# Shaping a minibinder for an Rrf2 family regulator

The target is an Rrf2 family transcriptional regulator from Bacteroidota.

Target sequence: MFSKSCEYGIKAALYIASQSIEKRRVKIDDIVRNIDTPEAFTGKILGVLSKNKIVDSYTGPNGGFEIKQENLHLITIADIVKAIDGNSFFKGCVLGLSHCDENQPCPMHNTVTSIRNEMKEVLHSTTLFELATGIGKKDFMLMR

Starting binder: GEIDYEGMSEEELADRLARLFRRMQKAARERGEVEANPSEESLQFKQEIFIHFLRRVARRFGISFAEAVRRLANQ

A model of the two together, with the target as the first chain:
Amino acid sequence: MFSKSCEYGIKAALYIASQSIEKRRVKIDDIVRNIDTPEAFTGKILGVLSKNKIVDSYTGPNGGFEIKQENLHLITIADIVKAIDGNSFFKGCVLGLSHCDENQPCPMHNTVTSIRNEMKEVLHSTTLFELATGIGKKDFMLMR
Amino acid sequence: GEIDYEGMSEEELADRLARLFRRMQKAARERGEVEANPSEESLQFKQEIFIHFLRRVARRFGISFAEAVRRLANQ
């Protein structure tokens, strides 16, 4: 499904989004602590997200990371995946089934292909705001 | 035999979907298509995202979550 880097990026973005909804910036130490990611990867991932204009970084005592209010409603999970892994994720078998080869279809191929296509569409249509508010924030933001 | 998915609670449906997701991930690992040794935390995160997305797929199809789970399980 998602690469390890994508997983960390999505977790970080959702945590930042949840705090940005409440008009709070978060520092890297808070991100590391709240989403239980390796610190060495967290800085790199935040750099990629900032370069792709998914998050904003501010210096100074009131600095940190935030997502602009308008971007909470515009940035999708697919934008994060593309920023970290490019388009290769969307060309593969999203559900991990090896039967996506048209030359060797299994009996389940058509149904799995339909669900896979709809999941790709959901990735492109699910905003950070919707995901951050739609999943139980406590459970999701405390994911280890 | 036929399983009554429509009679299941949301928790029971999510639990069945979680087990199906774990089987699919295991098969993909054995084929080398995904990370070979995922942590339980990583699997749980991916599982929760997958469940959330299938609920949205069900809404896009205009079907119940139970029916979406049934279709996926019975492929």

All structures and effects on binding here are computed rather than measured, so they may be mistaken.

## The binder's second helix and tail

What happens with F to G at position 45, in the binder's second helix? The variant scores below the starting design, which remains the incumbent. Neither can be placed reliably on the target, so contacts cannot explain the difference. In general, glycine offers no side chain to bury and tends to loosen a helix, and either could matter here.

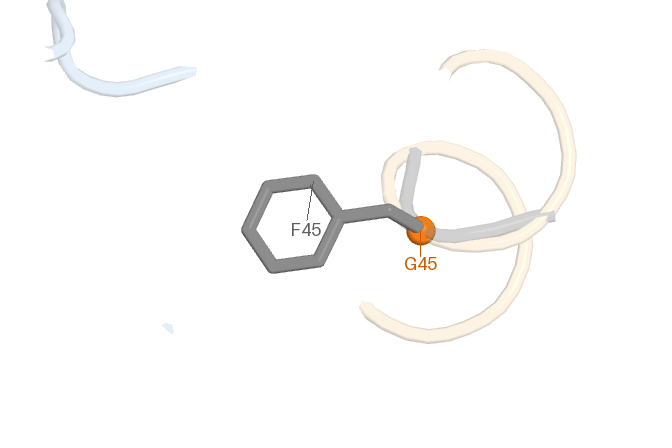
F to G at position 45, with the old binder overlaid on the new pose and no target residue near enough to draw; close-ups show old side chains in gray, new ones in orange and target residues in blue. Only one of the repeated predictions is pictured each time, with dashes for its possible hydrogen bonds; a bond that most other predictions lack is treated as absent in the text.

How about two swaps together, F to Y at position 50 in the same helix and Q to Y at position 75 at the binder's tail? The pair scores level with the incumbent and is not kept. The model still finds no dependable arrangement for the complex, so this round says little about either tyrosine.

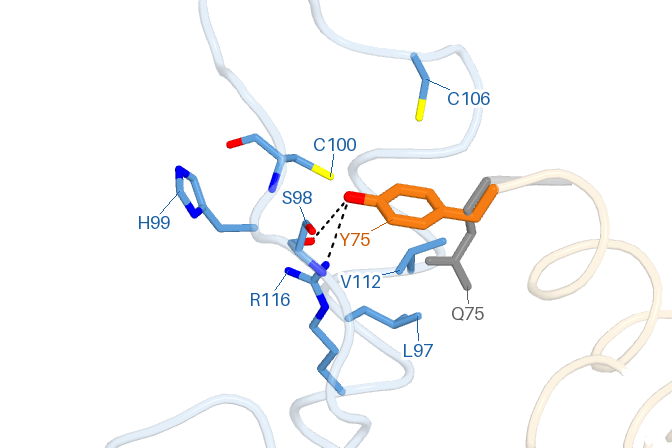
Q to Y at position 75, with the old binder overlaid on the new pose, near target residues including L97, C106, V112 and R116.

What does F to L at position 61, toward the end of the second helix, do? By the model, it makes the design far more likely to bind, and this variant becomes the incumbent. The binder now has a well-defined position, with its L61 resting against the target's I115 and E118. Leucine is still hydrophobic but smaller than phenylalanine, and it plausibly fits against this target helix where a rigid ring does not.

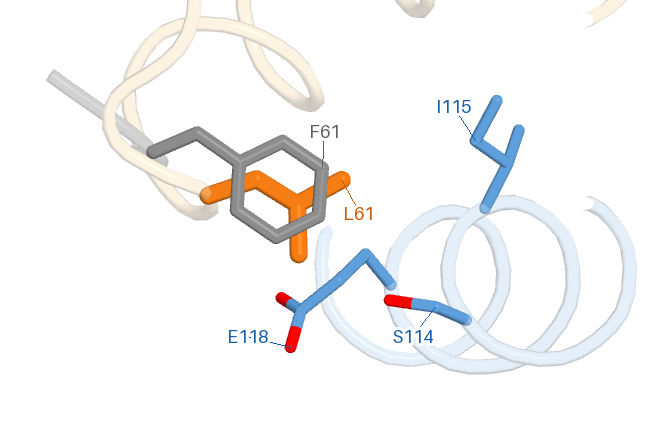
F to L at position 61, beside target residues S114, I115 and E118.

Does Q to Y at position 44, early in the second helix, make a difference? Predicted binding is about the same, and the glutamine stays. The binder's Q44 has no consistent partner, while the tyrosine reaches the target's D139. A ring lying against a charged side chain probably buries too little greasy surface to count.

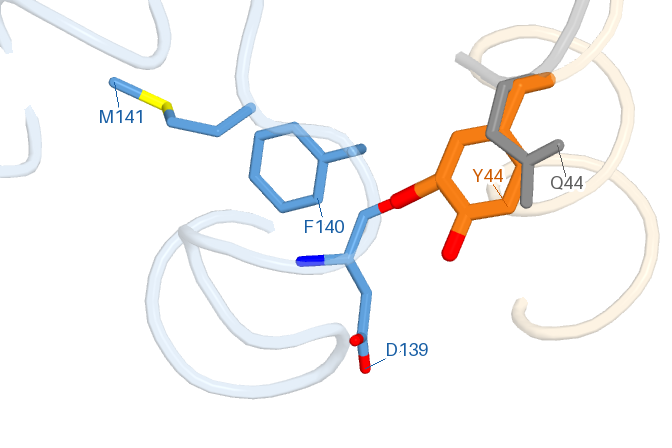
Q to Y at position 44, with target residues D139, F140 and M141.

And next door, F to E at position 45? This design is expected to be a much weaker binder and is dropped. In the incumbent, F45 lies across the target's I10 and L14 and alongside E7 and K11. With glutamate there, the complex loses its defined arrangement. Although the target's K11 could in principle pair with an acid, the likely reading is that this patch needs hydrophobic cover, and that E7 repels the new charge.

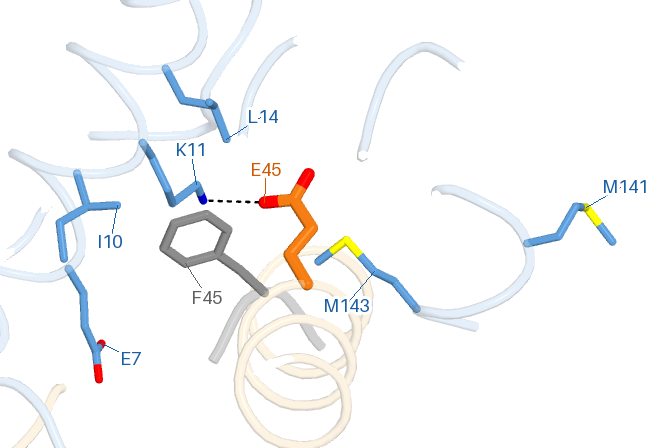
F to E at position 45, among target residues E7, I10, K11, L14, M141 and M143.

## The flanking helices

How does the binder's first helix take F to T at position 21? The result is inferior by the score, so F21 is retained. Its ring touches the target's M1, whereas the short threonine makes no lasting contact. Elsewhere, binder F53 gains the target's L131 and binder E41 escapes the like charge of target E7, but E41 also loses its salt bridge to K11, and binder R56 its hydrogen bond to T126. The large side chain may help set how the whole binder sits.

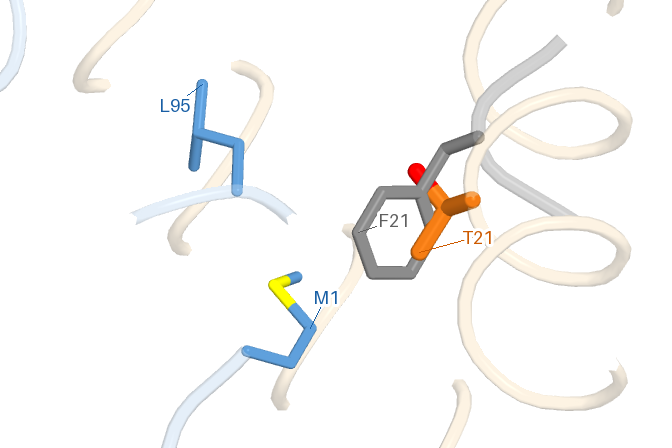
F to T at position 21, near target residues M1 and L95.

What about L to F at position 72, in the third helix? The variant is predicted to bind more weakly, and the incumbent stands. The binder's L72 leans on the target's I115, but phenylalanine, despite its size, holds no steady contact. Presumably the ring cannot settle into the space that leucine fills.

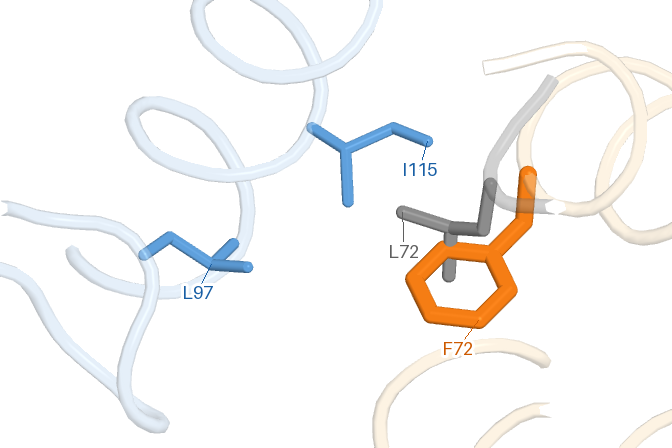
L to F at position 72, with target residues L97 and I115.

## Along the target helix that carries I115 and V122

What comes of F to L at position 53, midway along the binder's second helix? It scores above the incumbent and takes its place. F53 touches the target's I77, L95, M119, V122, L123 and T126, and leucine keeps these apart from L95 and L123. The contacts alone do not explain the gain. One possibility is that a smaller, more adaptable side chain lets the helix sit more comfortably on this largely hydrophobic surface.

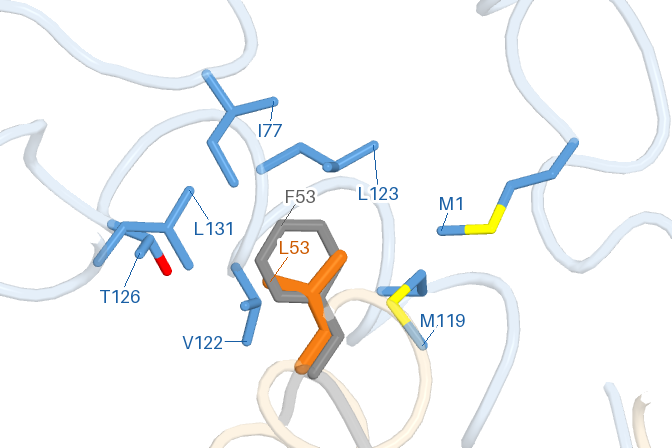
F to L at position 53, facing target residues including I77, M119, V122, L123 and T126.

Where does L to Y at position 61 leave the design? It is less likely to bind, by the model, so leucine stays. The binder's L61 now meets the target's S114, I115 and E118, and tyrosine lets go of S114. Binder residues F45, L54 and R56 pick up contacts, but L53 parts from the target's I77 and M119. As with the original phenylalanine, a ring at 61 seems to fit poorly, perhaps nudging the helix out of place.

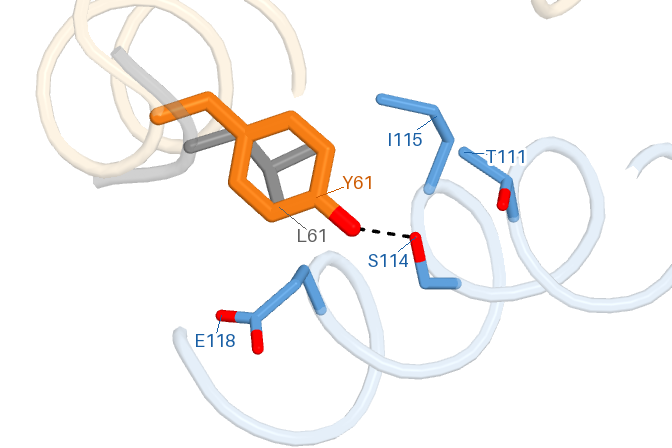
L to Y at position 61, beside target residues T111, S114, I115 and E118.

What if Q to H at position 25, in the first helix, comes with L to R at position 61? Together they score below the incumbent, and neither is kept. The binder's Q25 grazes the target's M1 and G96, and histidine grazes only M1. Arginine stays against the target's I115 and E118, adding a salt bridge to E118 and hydrogen bonds to the backbone of T113 and S114. Binder L54 and R56 also gain contacts, but M24 and F50 lose the target's L97, and L53 loses I77. The polar bonds may not repay that lost packing, though this round cannot separate the swaps.

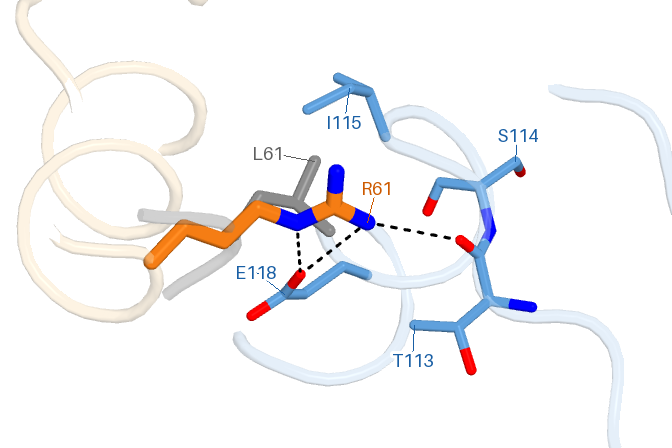
L to R at position 61, with target residues T113, S114, I115 and E118.

## Around the target's E7 and L14

How does the binder fare with F to L at position 45 plus L to A at position 72? It is predicted to bind far more weakly, and both swaps are discarded. The incumbent covers the target's E7, I10, K11 and L14 with F45, and touches I115 with L72, while the variant has no trustworthy placement. Trimming hydrophobic side chains at separate parts of the interface probably removes too much support, but the share due to each is unknown.

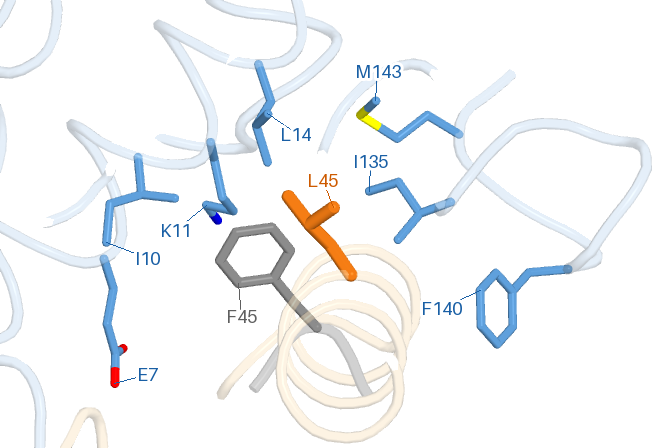
F to L at position 45, with target residues including E7, I10, K11 and L14.

Does S to A at position 42, near the start of the second helix, change the picture? The score hardly moves, and serine remains. The binder's S42 hydrogen bonds to the target's E7, which alanine only brushes. Meanwhile, binder R31 gains the target's G96 and S98, F45 gains M143, and F50 loses L97. Either the hydrogen bond is worth little, as is common where water competes, or the other shifts offset its loss.

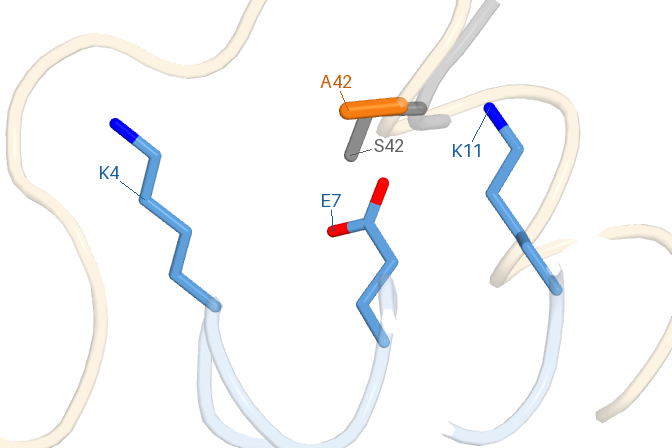
S to A at position 42, near target residues K4, E7 and K11.

What follows from Q to H at position 25 paired with F to V at position 45? The design is far inferior by the score and is set aside. Histidine settles against the target's M1, but valine gives up the E7, I10, K11 and L14 patch and touches M143 instead. Valine is short and a poor helix former. Given the earlier rounds at 45, it is the likelier cause, although neither swap is tested alone.

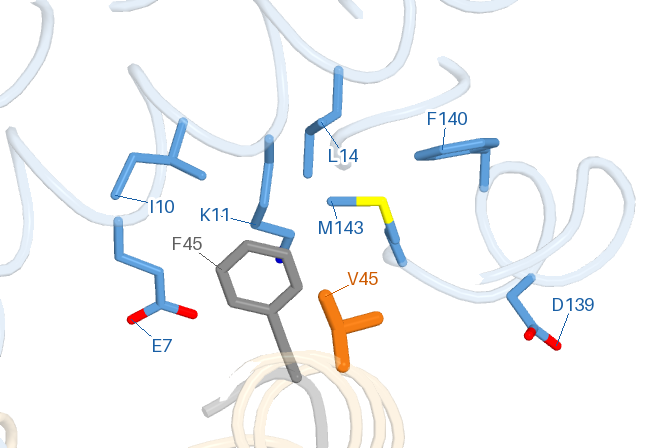
F to V at position 45, with target residues including E7, I10, K11, L14 and M143.

## The middle of the interface and its rim

What is the effect of L to V at position 54, in the second helix? The variant is expected to be a weaker binder, so L54 stays. Leucine only skims the target's I115 and M119, and valine skims M119 alone. Elsewhere, binder L53 loses the target's I77, L61 loses S114, and E48 comes near the like-charged D139. This suggests that a residue with little direct contact can still matter by holding its neighbors in position.

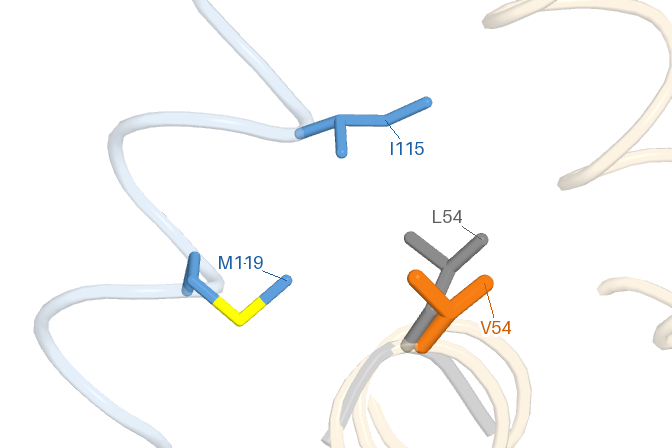
L to V at position 54, beside target residues I115 and M119.

How do K to Q at position 46 and R to K at position 56, both in the second helix, work out? The design is predicted to bind more tightly and becomes the incumbent, carrying both swaps. The binder's K46 touches the target's M1 and forms a salt bridge with E7. Glutamine instead hydrogen bonds to E7 and to the backbone of M1 and F2, and nestles against F2. Its amide can both donate and accept hydrogen bonds, which may suit this exposed stretch of backbone.

At 56, lysine preserves arginine's contact with the target's V122, its hydrogen bond to T126 and its salt bridge to E130, while its packing shifts from T126 to E130. Binder H52 also gains a hydrogen bond to E130, and binder E35 moves clear of the target's E7, though L53 loses I77. Either swap, or both, could account for the improvement.

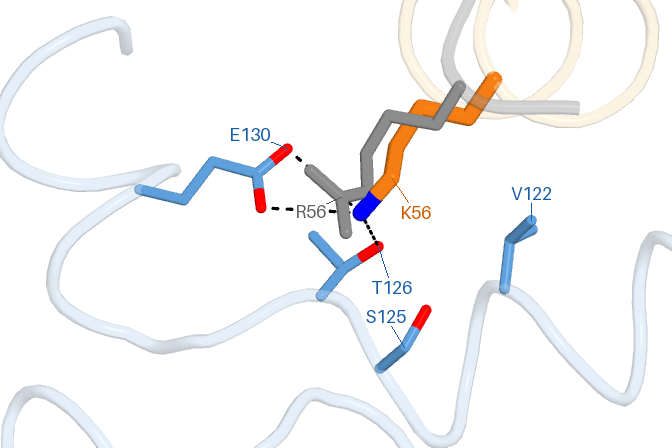
R to K at position 56, with target residues V122, S125, T126 and E130.

## The target loop around L97

Does M to L at position 24, in the binder's first helix, matter? By the model, the design is about as likely to bind as before, and methionine stays. Both side chains rest on the target's L97, so these similarly sized hydrophobic residues appear interchangeable here.

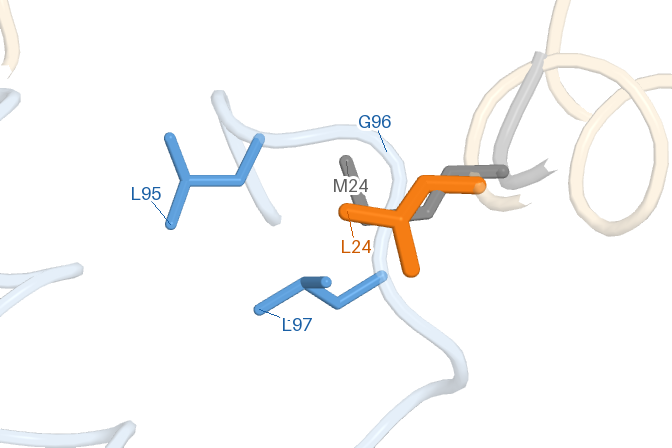
M to L at position 24, near target residues L95, G96 and L97.

And Q to I at position 75, on the binder's tail? It scores on a par with the incumbent and is not adopted. Glutamine touches the target's V112, and isoleucine adds L97 and M108. Binder R31 also gains a hydrogen bond to the target's S98, and L53 regains I77. The extra contacts bring no clear benefit, possibly because a chain end is too mobile to make much of them.

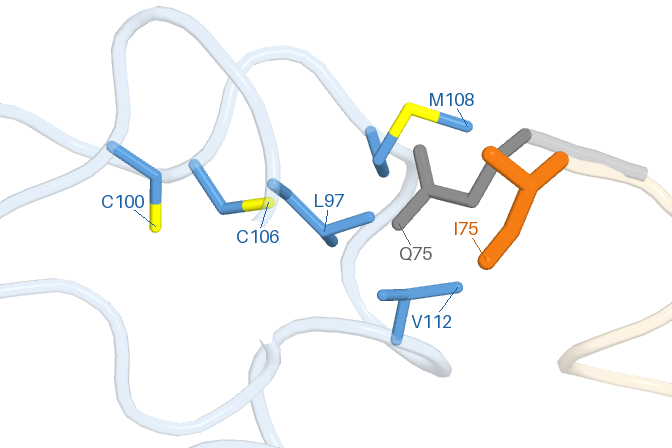
Q to I at position 75, among target residues L97, C100, C106, M108 and V112.

## The whole interface

The best design carries F to L at positions 53 and 61, K to Q at position 46 and R to K at position 56. It scores far above the start, and its interface is modelled with confidence.

Its sequence is: GEIDYEGMSEEELADRLARLFRRMQKAARERGEVEANPSEESLQFQQEIFIHLLRKVARRLGISFAEAVRRLANQ

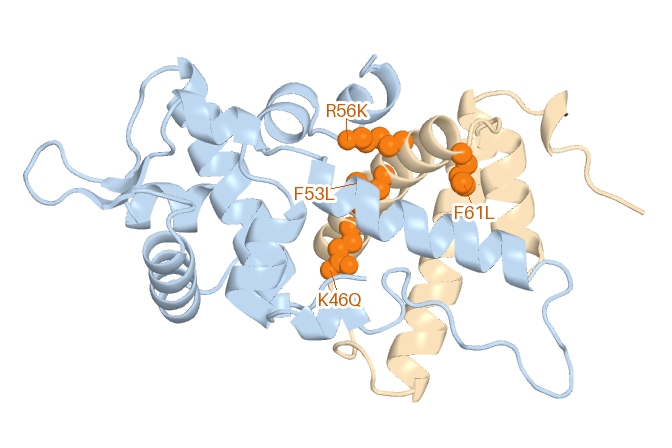
The final complex, with the target in pale blue, the binder in pale orange and side chains that differ from the start as orange spheres.

The predictions favor a binder whose second helix carries most of the interface. Position 45 wants a large hydrophobic ring over the target's I10 and L14, and every variant without phenylalanine there scores lower. Against the target helix running through I115, M119 and V122, leucine is preferred to phenylalanine at binder positions 53 and 61, with the larger effect at 61. The binder's F21, L54 and L72 appear to provide support and are worth keeping.

At the rim, the favored combination is Q46, with its amide on the target's N-terminal backbone and E7, together with a positive K56 beside the target's E130. Binder positions 24, 42, 44 and 75 tolerate the swaps tried.

The predictions argue against a small or acidic residue at 45, aromatic rings at 61 or 72, and short, branched side chains at 21 or 54. Arginine at 61 is also doubtful, though it appears only alongside another swap. On this target, they favor a hydrophobic side chain of fitting size at each core position over simply adding contacts.